Target, cyanophage baseplate Pam3 plug gp18 domain-containing protein from Fusobacterium: MKITILKDSIPYSTDITIKDKTYQFEFIFNSYDRRVYINLYDIDGGLIYANEPIMFGIPLWFNKVVDEKANFNHNFPEVYIIPNTIDRTIKKITFDNINEVELIVED
Starting binder, a nanobody, with each chain numbered sequentially from its first residue: DVQLQESGGGSVQAGGSLTLSCTASGLTFNIYEMGWYRQAPGKERELIATIIFLDIPNYKDSVQGRFIITRDNTGDNTKSTVTLQMNRLKPEDTAVYYCNTFDGFTGKETWGQGTRVTVSS

Structure prediction before any mutation:
Amino acid sequence: MKITILKDSIPYSTDITIKDKTYQFEFIFNSYDRRVYINLYDIDGGLIYANEPIMFGIPLWFNKVVDEKANFNHNFPEVYIIPNTIDRTIKKITFDNINEVELIVED
Amino acid sequence: DVQLQESGGGSVQAGGSLTLSCTASGLTFNIYEMGWYRQAPGKERELIATIIFLDIPNYKDSVQGRFIITRDNTGDNTKSTVTLQMNRLKPEDTAVYYCNTFDGFTGKETWGQGTRVTVSS
């Protein structure tokens, strides 16, 4: 599974269903550092986590999504969501290149 | 501090194979990206392969299908060995090959010393 980011629509929200649970992903642009961030909400609009940066090769919410025993935290999507680029020469993800980024979902 | 030690460079005939290794030490829990760059004389250094979380590889088109990047974590989260298996080598693969880590939180890169690969016709 892959999640596509719509550069021209940022800032926007979209509902994404993962393992039969639906979350709202809000994609926002921070003009100070020129990075794209995600706010994560549950289906009822409750904030789960604010301002997660999209960084190459680092799973979203990695320090929250699993515990010390590698069990998934039930408050987050129970998968790894890993930003990866189509252009293999890009390591630093910014708003300018966010259209080259896809979020890889791995169980 | 992250420290990188490269090995495996040398000379080979076209069509041959070489294996490069890079041992990283001093990794933090958040550094999961490692990669290989190369620089031919008179050219810019280019990224040719990366390996990220869950050992997902990425390749530059010119090496896709010929080069294989893999990673072996030996014993703990502070050490990692990354291997670049280079097959069906061509004279245009002649370059100094550099191991690299990228810290996505700080933007800091760490570079190895480089290992020379020469491919003869």
């Amino acid at each position: 599974m892959k999640i596509t980011i719509l550069k021209d629509s940022i800032p926007y929200s979209t509902d994404i269903t993962i393992k039969d649970k639906t979350y709202q992903f809000e994609f926002i642009f921070n003009s100070y550092d020129r990075r794209v961030y995600i706010n994560l909400y549950d289906i009822d609009g409750g904030l789960i986590y604010a301002n997660e940066p999209i960084m190459f090769g680092i799973p979203l919410w990695f320090n929250k999504v699993v515990d010390e025993k590698a069990n998934f935290n039930h408050n987050f999507p129970e998968v790894y969501i890993i930003p990866n680029t189509i252009d293999r020469t890009i390591k630093k993800i910014t708003f300018d290149n966010i259209n080259e980024v896809e979020l890889i979902v791995e169980d | 501090d992250v420290q990188l030690q490269e090995s495996g460079g040398g000379s080979v005939q076209a069509g041959g194979s070489l294996t490069l290794s890079c041992t990283a030490s001093g990794l933090t829990f958040n550094i999961y990206e490692m990669g290989w760059y190369r620089q031919a004389p008179g050219k810019e250094r280019e990224l040719i392969a990366t390996i990220i979380f869950l050992d997902i590889p990425n390749y530059k088109d010119s090496v896709q299908g010929r080069f294989i990047i893999t990673r072996d974590n030996t014993g703990d989260n502070t050490k990692s060995t990354v291997t670049l298996q280079m097959n069906r080598l061509k004279p245009e693969d002649t370059a100094v090959y550099y191991c690299n880590t990228f810290d996505g939180f700080t933007g800091k890169e760490t570079w190895g010393q480089g290992t020379r690969v020469t491919v003869s016709s």

The structures and binding effects described here are plausible, but all of them were computed and none was measured.

The first round made three substitutions in CDR2, the nanobody's second binding loop: I52L, F53S and N58R. Predicted binding was far weaker, so the parent sequence stayed as it was. There, Ile52 packed on the target's Phe56, Gly57 and Asn84, Phe53 covered target residues Pro59, Phe62, Tyr80 and Ile82, and Asn58 hydrogen-bonded to Asn84 while lying against Arg88. The variant's placement was too uncertain to read new contacts. Arginine at 58 may have suffered from like charge near the target's Arg88, but the three changes were not separated.

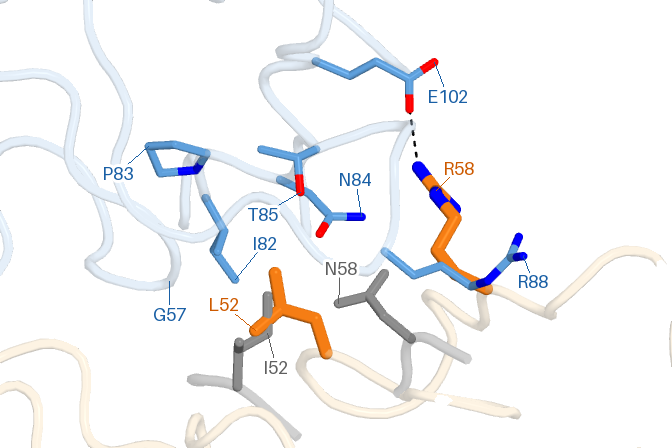
I52L and N58R near target residues Gly57, Asn84 and Arg88, with old side chains in gray, new ones in orange and the target in blue. Here and below, any dashes link polar atoms that lie close in one sampled model; the text goes by what most predictions agree on, which may be fewer bonds.

The second round tested F105R in CDR3, the third binding loop. The variant ranked lower than the parent sequence, which was kept. Phe105 had packed on the target's Met55 and Ile58; Arg105 held only Ile58. Nearby, the binder's Phe102 gained Phe56, while Tyr37 lost Lys91, Ile52 lost Gly57 and Tyr59 lost its backbone hydrogen bond to Arg88. The missing Met55 contact is a plausible reason for the drop.

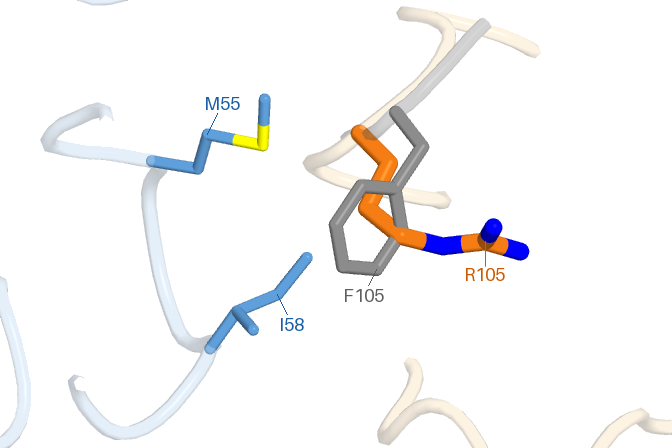
F105R beside target residues Met55 and Ile58.

Round three combined F53S in CDR2 with G104D and E109F in CDR3. Computed binding went down sharply, and the parent sequence was retained. Phe53 had its four-residue patch of Pro59, Phe62, Tyr80 and Ile82; Gly104 lay lightly against the target's Arg35, Met55 and Ile58, and Glu109 lightly against Lys91. No reliable arrangement emerged for the variant. Serine is small and polar, so it probably could not replace phenylalanine's broad nonpolar contact, though the other two substitutions may also have contributed.

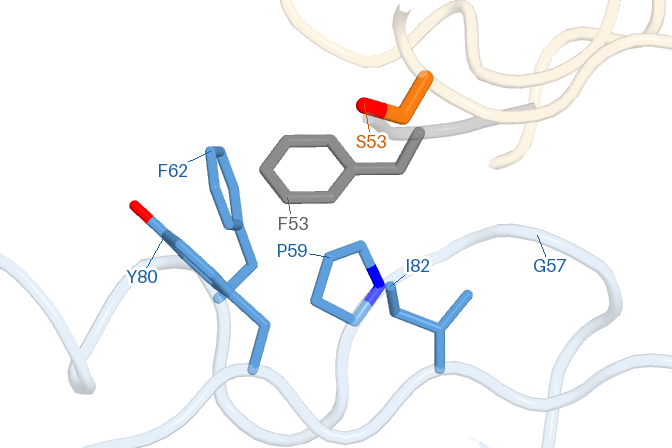
F53S, laid onto the earlier design's pose, near target residues Pro59, Phe62, Tyr80 and Ile82.

In the fourth round a single substitution, F102Y in CDR3, left predicted affinity about the same, and the parent sequence was not replaced. Phe102 packed on the target's Lys91. Tyr102 kept that contact and added Lys92. Both side chains are aromatic, which may be why the exchange mattered so little.

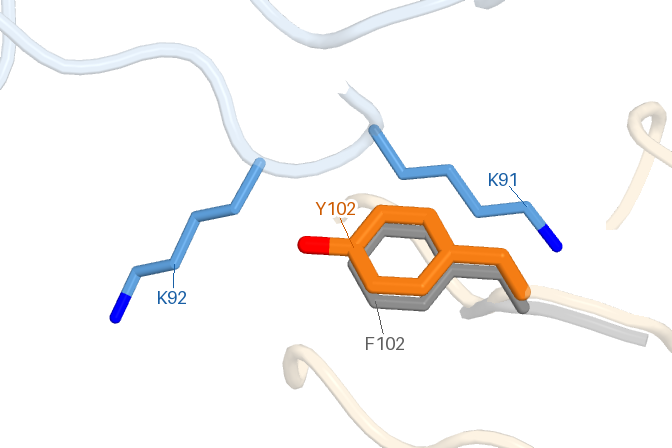
F102Y beside target residues Lys91 and Lys92.

Round five returned to CDR2 with N58S. Predicted binding was stronger, and the variant became the new parent sequence. Asn58 had hydrogen-bonded to the target's Asn84 and packed on Arg88; Ser58 gave up the hydrogen bond but kept Arg88. Around it, Thr50 gained a hydrogen bond and packing with Arg88, and Ile52 also reached that residue. Tyr37, Ile52 and Tyr59 lost the same contacts as in round two, so those losses need not be costly. Serine's smaller size may have let its neighbors share Arg88.

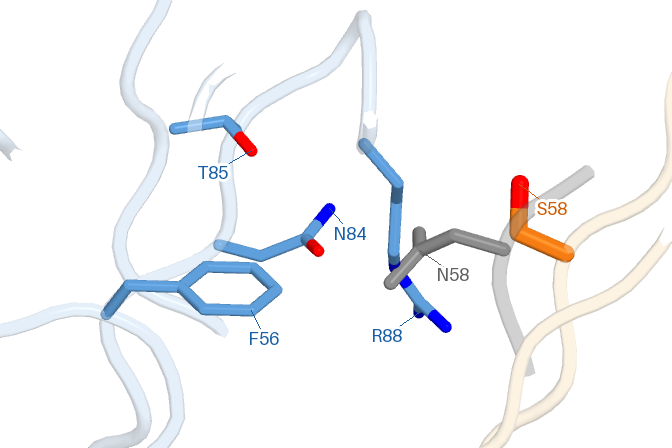
N58S near target residues Asn84 and Arg88.

The sixth round brought together F53Y and I56D in CDR2 and F102Y in CDR3. It was predicted to weaken binding severely, and the parent sequence stood. In that parent, Phe53 occupied its usual patch, Ile56 made a backbone hydrogen bond to the target's Arg88 and packed on Ile104, and Phe102 packed on Phe56 and Lys91. The variant gave no trustworthy contacts. F102Y had been nearly neutral alone, so suspicion falls on the other two; a charged aspartate is a poor substitute for isoleucine against Ile104.

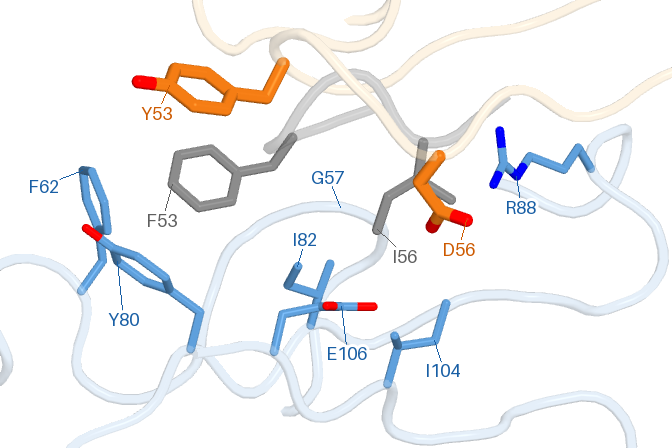
F53Y and I56D, laid onto the earlier design's pose, near target residues Phe62, Tyr80, Arg88 and Ile104.

Round seven changed one residue in each binding loop: E33L in CDR1, S58D in CDR2 and F105R in CDR3. The combination ranked lower, leaving the parent sequence in place. Glu33 had packed on the target's Phe56 and formed a salt bridge with Lys91; uncharged Leu33 kept only Phe56. Asp58 still packed on Arg88, and Arg105 on Ile58, as their predecessors had. The binder's Ile52 lost Phe56. These contacts do not single out which substitution was responsible.

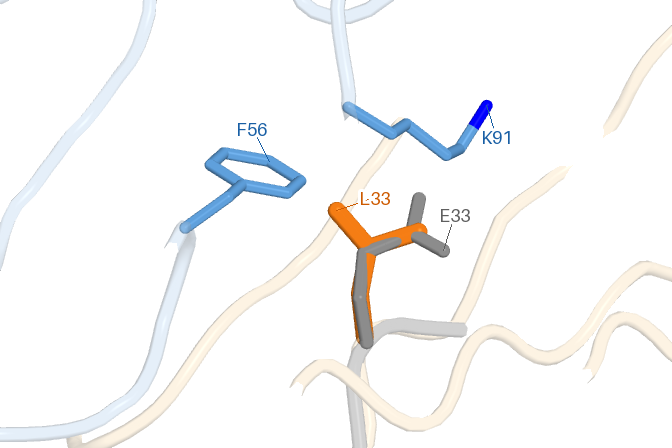
E33L between target residues Phe56 and Lys91.

For round eight, S58T was tried alone. Predicted affinity decreased, and serine was kept. Thr58 still packed on the target's Arg88, but nearby Ile52 lost Asn84 and Ile56 lost Ile104. Threonine is bulkier than serine, which may have disturbed these neighbors.

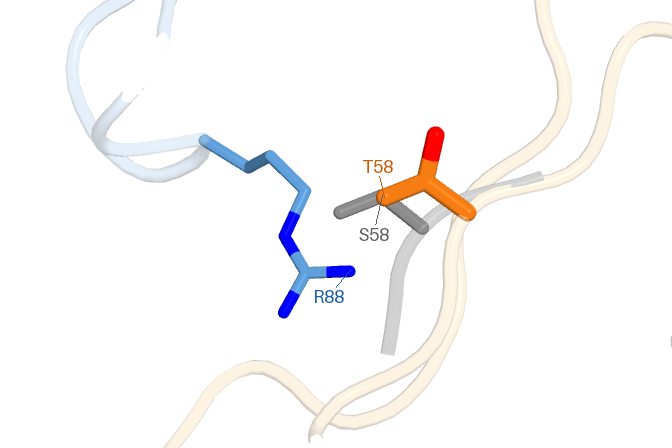
S58T beside target residue Arg88.

The ninth round joined F53W in CDR2 to G104A and E109D in CDR3. Computed binding went down, so the parent sequence was unchanged. Trp53 kept the target's Pro59, Phe62 and Ile82 but lost Tyr80. Gly104 had only grazed Met55, Phe56 and Ile58, whereas Ala104 packed on Met55 and Ile58. Asp109 preserved Glu109's salt bridge with Lys91. Tryptophan may simply be too large to fit the patch as well as phenylalanine, although the combined test leaves this open.

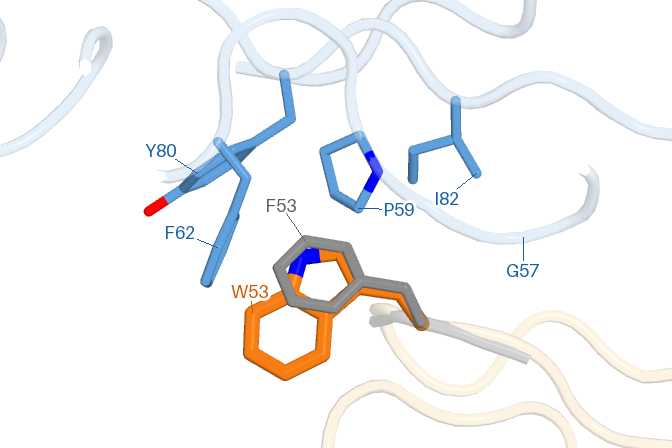
F53W among target residues Pro59, Phe62, Tyr80 and Ile82.

Round ten made the small CDR2 substitution I56V. The variant ranked lower and was not carried forward. Val56 retained the backbone hydrogen bond to the target's Arg88 but lost isoleucine's packing on Ile104. Valine's shorter side chain probably accounts for that missing contact.

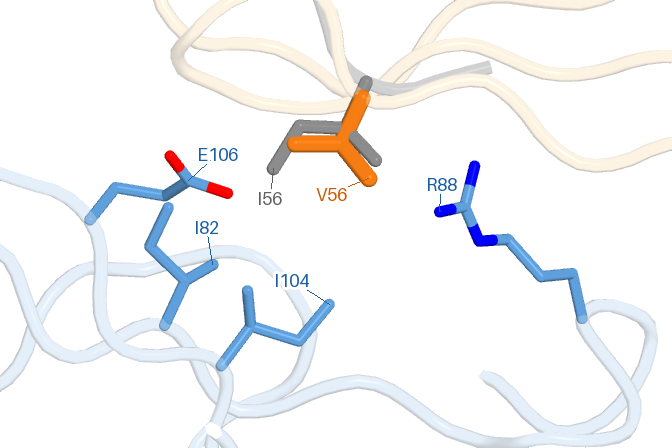
I56V near target residues Arg88, Ile104 and Glu106.

In round eleven, I51G replaced another CDR2 isoleucine. Predicted binding was far weaker, and the parent sequence remained. Ile51 had made only marginal contact with the target's Arg88, and the glycine variant yielded no dependable pose. So slight a contact does not explain so large a fall; glycine's extra flexibility may have unsettled the loop.

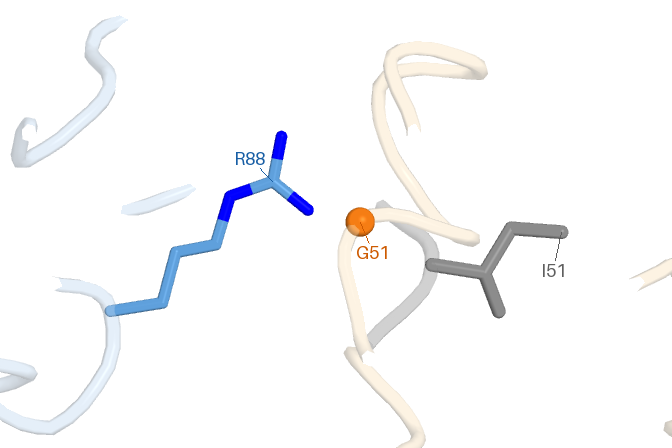
I51G, laid onto the earlier design's pose, near target residue Arg88.

The twelfth round paired E33A in CDR1 with F105R and T106S in CDR3. Together they were predicted to strengthen binding, and all three entered the parent sequence. Ala33 kept Glu33's packing on the target's Phe56 but not its salt bridge with Lys91. Arg105 made a backbone hydrogen bond to the target's Arg35 and packed on both Met55 and Ile58, where Phe105 had packed on Ile58 alone. Ser106 lightly met Arg35 and Lys92; Thr106 had no steady contact.

Elsewhere, the binder's Ile31 gained Pro59, Thr50 gained Ile90 and Ile56 gained Glu106, while Leu47 and Thr50 lost Arg88. The fuller contact at 105 may have helped, but credit belongs to the set.

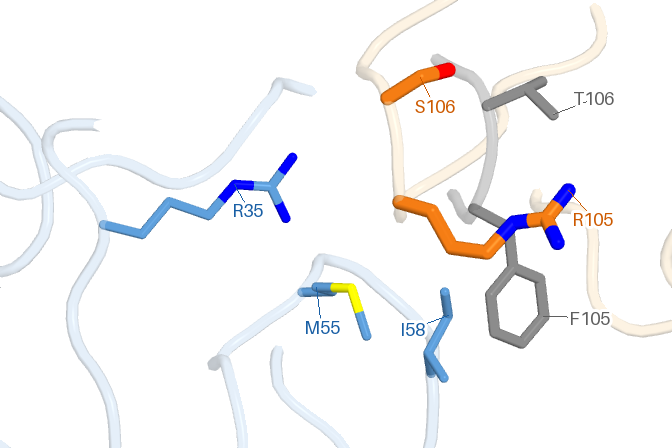
F105R and T106S near target residues Arg35, Met55 and Ile58.

Round thirteen put larger residues into CDR1 with M34F and G35Y, alongside F102Y in CDR3. Predicted affinity decreased greatly, and the parent sequence held. Met34 and Gly35 had each lightly touched the target's Ile90. Phe34 lost steady contact, while Tyr35 packed on Phe56 and Lys91. Tyr102 kept Lys91 and Lys92 but lost Phe56 and Ile90. The whole binding pose shifted: Tyr37, Leu47 and Thr50 gained contacts with Lys91 or Arg88, but Ile31 lost Pro59, Thr50 lost Ile90 and Ile56 lost Glu106. The added bulk at 35 may have forced the movement.

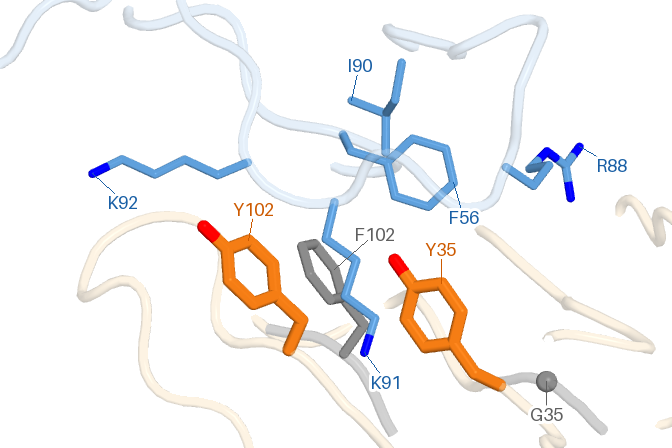
G35Y and F102Y near target residues Phe56, Ile90, Lys91 and Lys92.

With L54Y in CDR2, the fourteenth round saw essentially no change in predicted binding, and the parent sequence was kept. Leu54 had packed on the target's Tyr80 and Glu106, whereas Tyr54 made only faint contact with Phe62. The contacts alone would suggest a loss, so they do not explain the result.

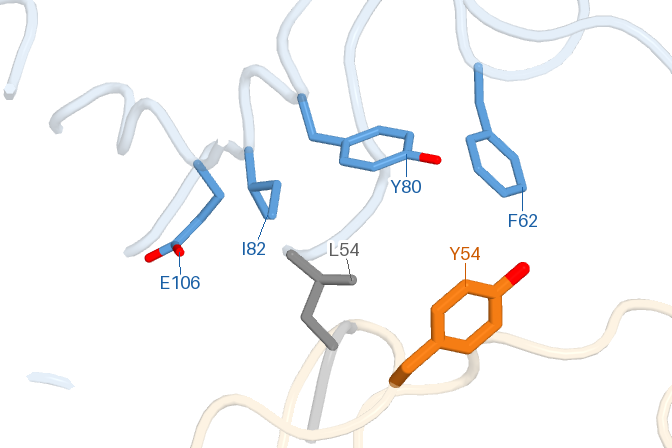
L54Y near target residues Phe62, Tyr80 and Glu106.

Round fifteen tested G35I by itself in CDR1. Computed binding went down by a large margin, and glycine stayed. Ile35 packed on the target's Lys91, and the binder's Tyr37, Ile52 and Ile56 gained Lys91, Gly57 and Ile104 respectively. In exchange, Ile31 lost Pro59, Thr50 lost Ile90 and Ser58 lost Arg88. As with tyrosine at this position, a bulky side chain may have pushed neighboring residues out of place.

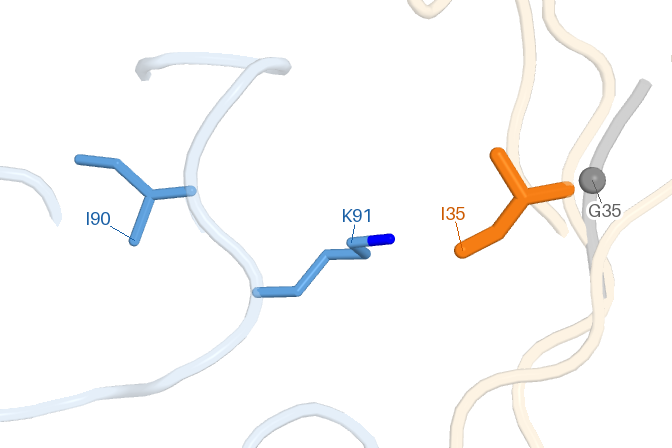
G35I near target residues Ile90 and Lys91.

The sixteenth round combined I52T and S58D in CDR2 with S106T in CDR3. The variant ranked far lower, leaving the parent sequence intact. Ile52 had packed on the target's Phe56, Ser58 on Arg88, and Ser106 had lightly met Arg35 and Lys92. No firm pose was available for comparison. Threonine is less nonpolar than isoleucine and so perhaps a poorer partner for Phe56, but the effects cannot be divided.

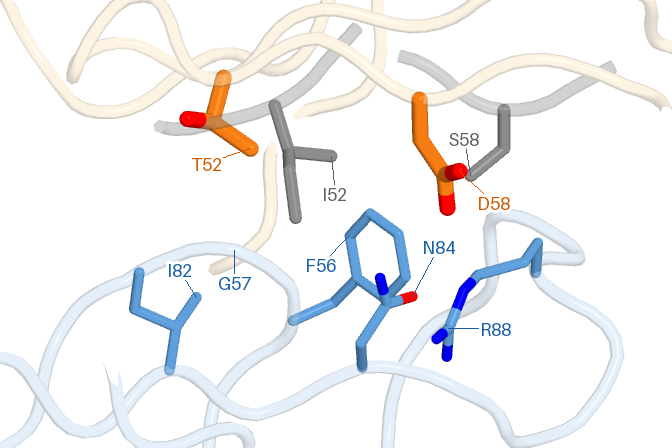
I52T and S58D near target residues Phe56, Asn84 and Arg88.

Round seventeen introduced I31V in CDR1 with R105W and S106Q in CDR3. Predicted binding was far weaker, and the parent sequence was retained. Val31 kept the target's Phe62 but lost Pro59, perhaps because it is smaller than isoleucine. Trp105 still packed on Met55 and Ile58 but lost the backbone hydrogen bond to Arg35, and Gln106 lost Ser106's light contacts. Which loss mattered most is unresolved.

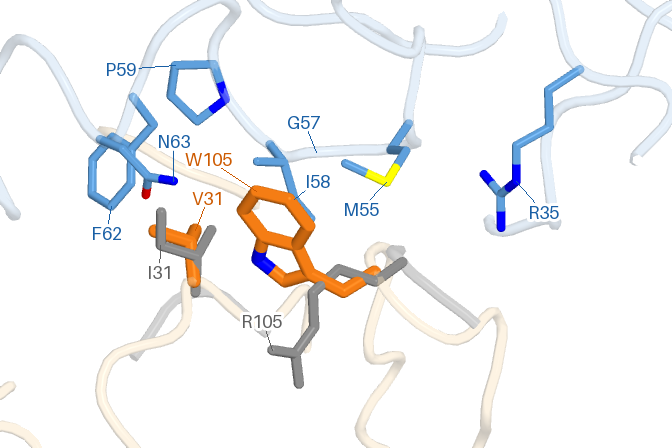
I31V and R105W near target residues Arg35, Met55, Ile58, Pro59 and Phe62.

In round eighteen, A33S, F53D and G104Q changed one residue in each binding loop. The set was predicted to weaken binding greatly, so the parent sequence went unchanged. Ala33 had packed on the target's Phe56, Phe53 on Pro59, Phe62, Tyr80 and Ile82, and Gly104 had skimmed Arg35, Met55, Phe56 and Ile58. The variant's pose was too unsure to show replacements. Aspartate's charge is a likely mismatch for the mostly nonpolar patch at 53.

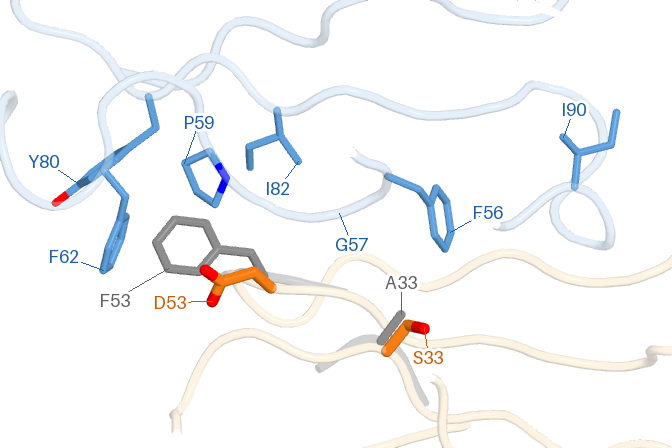
A33S and F53D near target residues Phe56, Pro59, Phe62, Tyr80 and Ile82.

Round nineteen tried A33Y, T50G and F102Q, again one in each loop. Predicted affinity fell steeply, and the parent sequence was kept. Ala33 had packed on the target's Phe56, Thr50 on Ile90, and Phe102 on Phe56, Ile90, Lys91 and Lys92. No convincing arrangement was found for the variant. Glutamine lacks phenylalanine's aromatic ring, which may have cost contact at 102, but the other changes could share the blame.

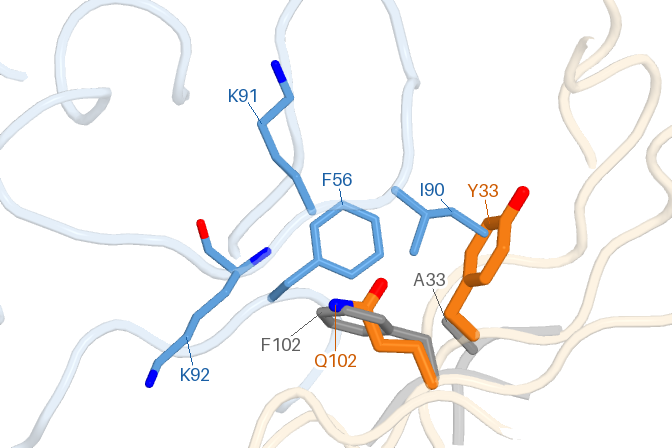
A33Y and F102Q, laid onto the earlier design's pose, near target residues Phe56, Ile90, Lys91 and Lys92.

The best design overall was the one from round twelve, carrying E33A, N58S, F105R and T106S; it ranked far higher than the starting nanobody: DVQLQESGGGSVQAGGSLTLSCTASGLTFNIYAMGWYRQAPGKERELIATIIFLDIPSYKDSVQGRFIITRDNTGDNTKSTVTLQMNRLKPEDTAVYYCNTFDGRSGKETWGQGTRVTVSS

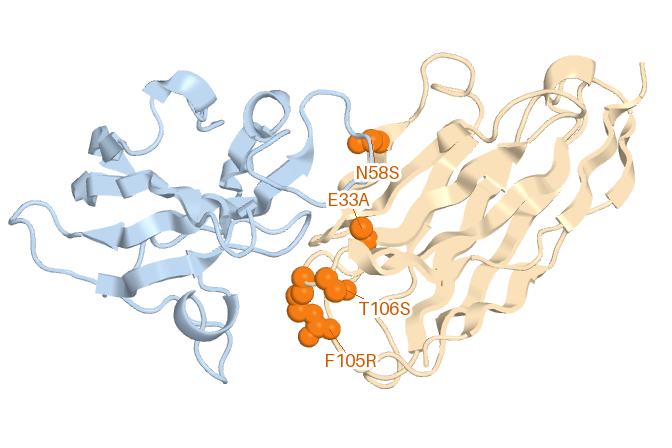
The whole final complex, with the target in pale blue, the binder in pale orange and the side chains that differ from the start as orange spheres.

For this target, the predictions favor a nonpolar core in CDR2. Phenylalanine at 53 suits the patch of Pro59, Phe62, Tyr80 and Ile82: serine, tyrosine, tryptophan and aspartate all accompanied weaker predicted binding, though never alone. Isoleucine is favored at 56, where valine alone was worse, and at 51, where glycine was much worse. It also looks preferable at 52, but leucine and threonine were tested there only in combinations.

Beside the target's Arg88, small, polar serine at 58 outranked asparagine and threonine; arginine and aspartate appeared only in weaker combinations. In CDR1, glycine at 35 should stay small, while alanine at 33 belongs to the best set without proven credit of its own. An aromatic residue at 102 suits the area around Phe56, Ile90, Lys91 and Lys92, with phenylalanine and tyrosine nearly equal when compared directly. Position 54 tolerated leucine or tyrosine. Arginine at 105 depends on its surroundings: it was worse alone in the starting design, but part of the best combination. The clearest things to avoid are bulk at 35 and glycine at 51; polar or charged replacements at 53 also look unwise.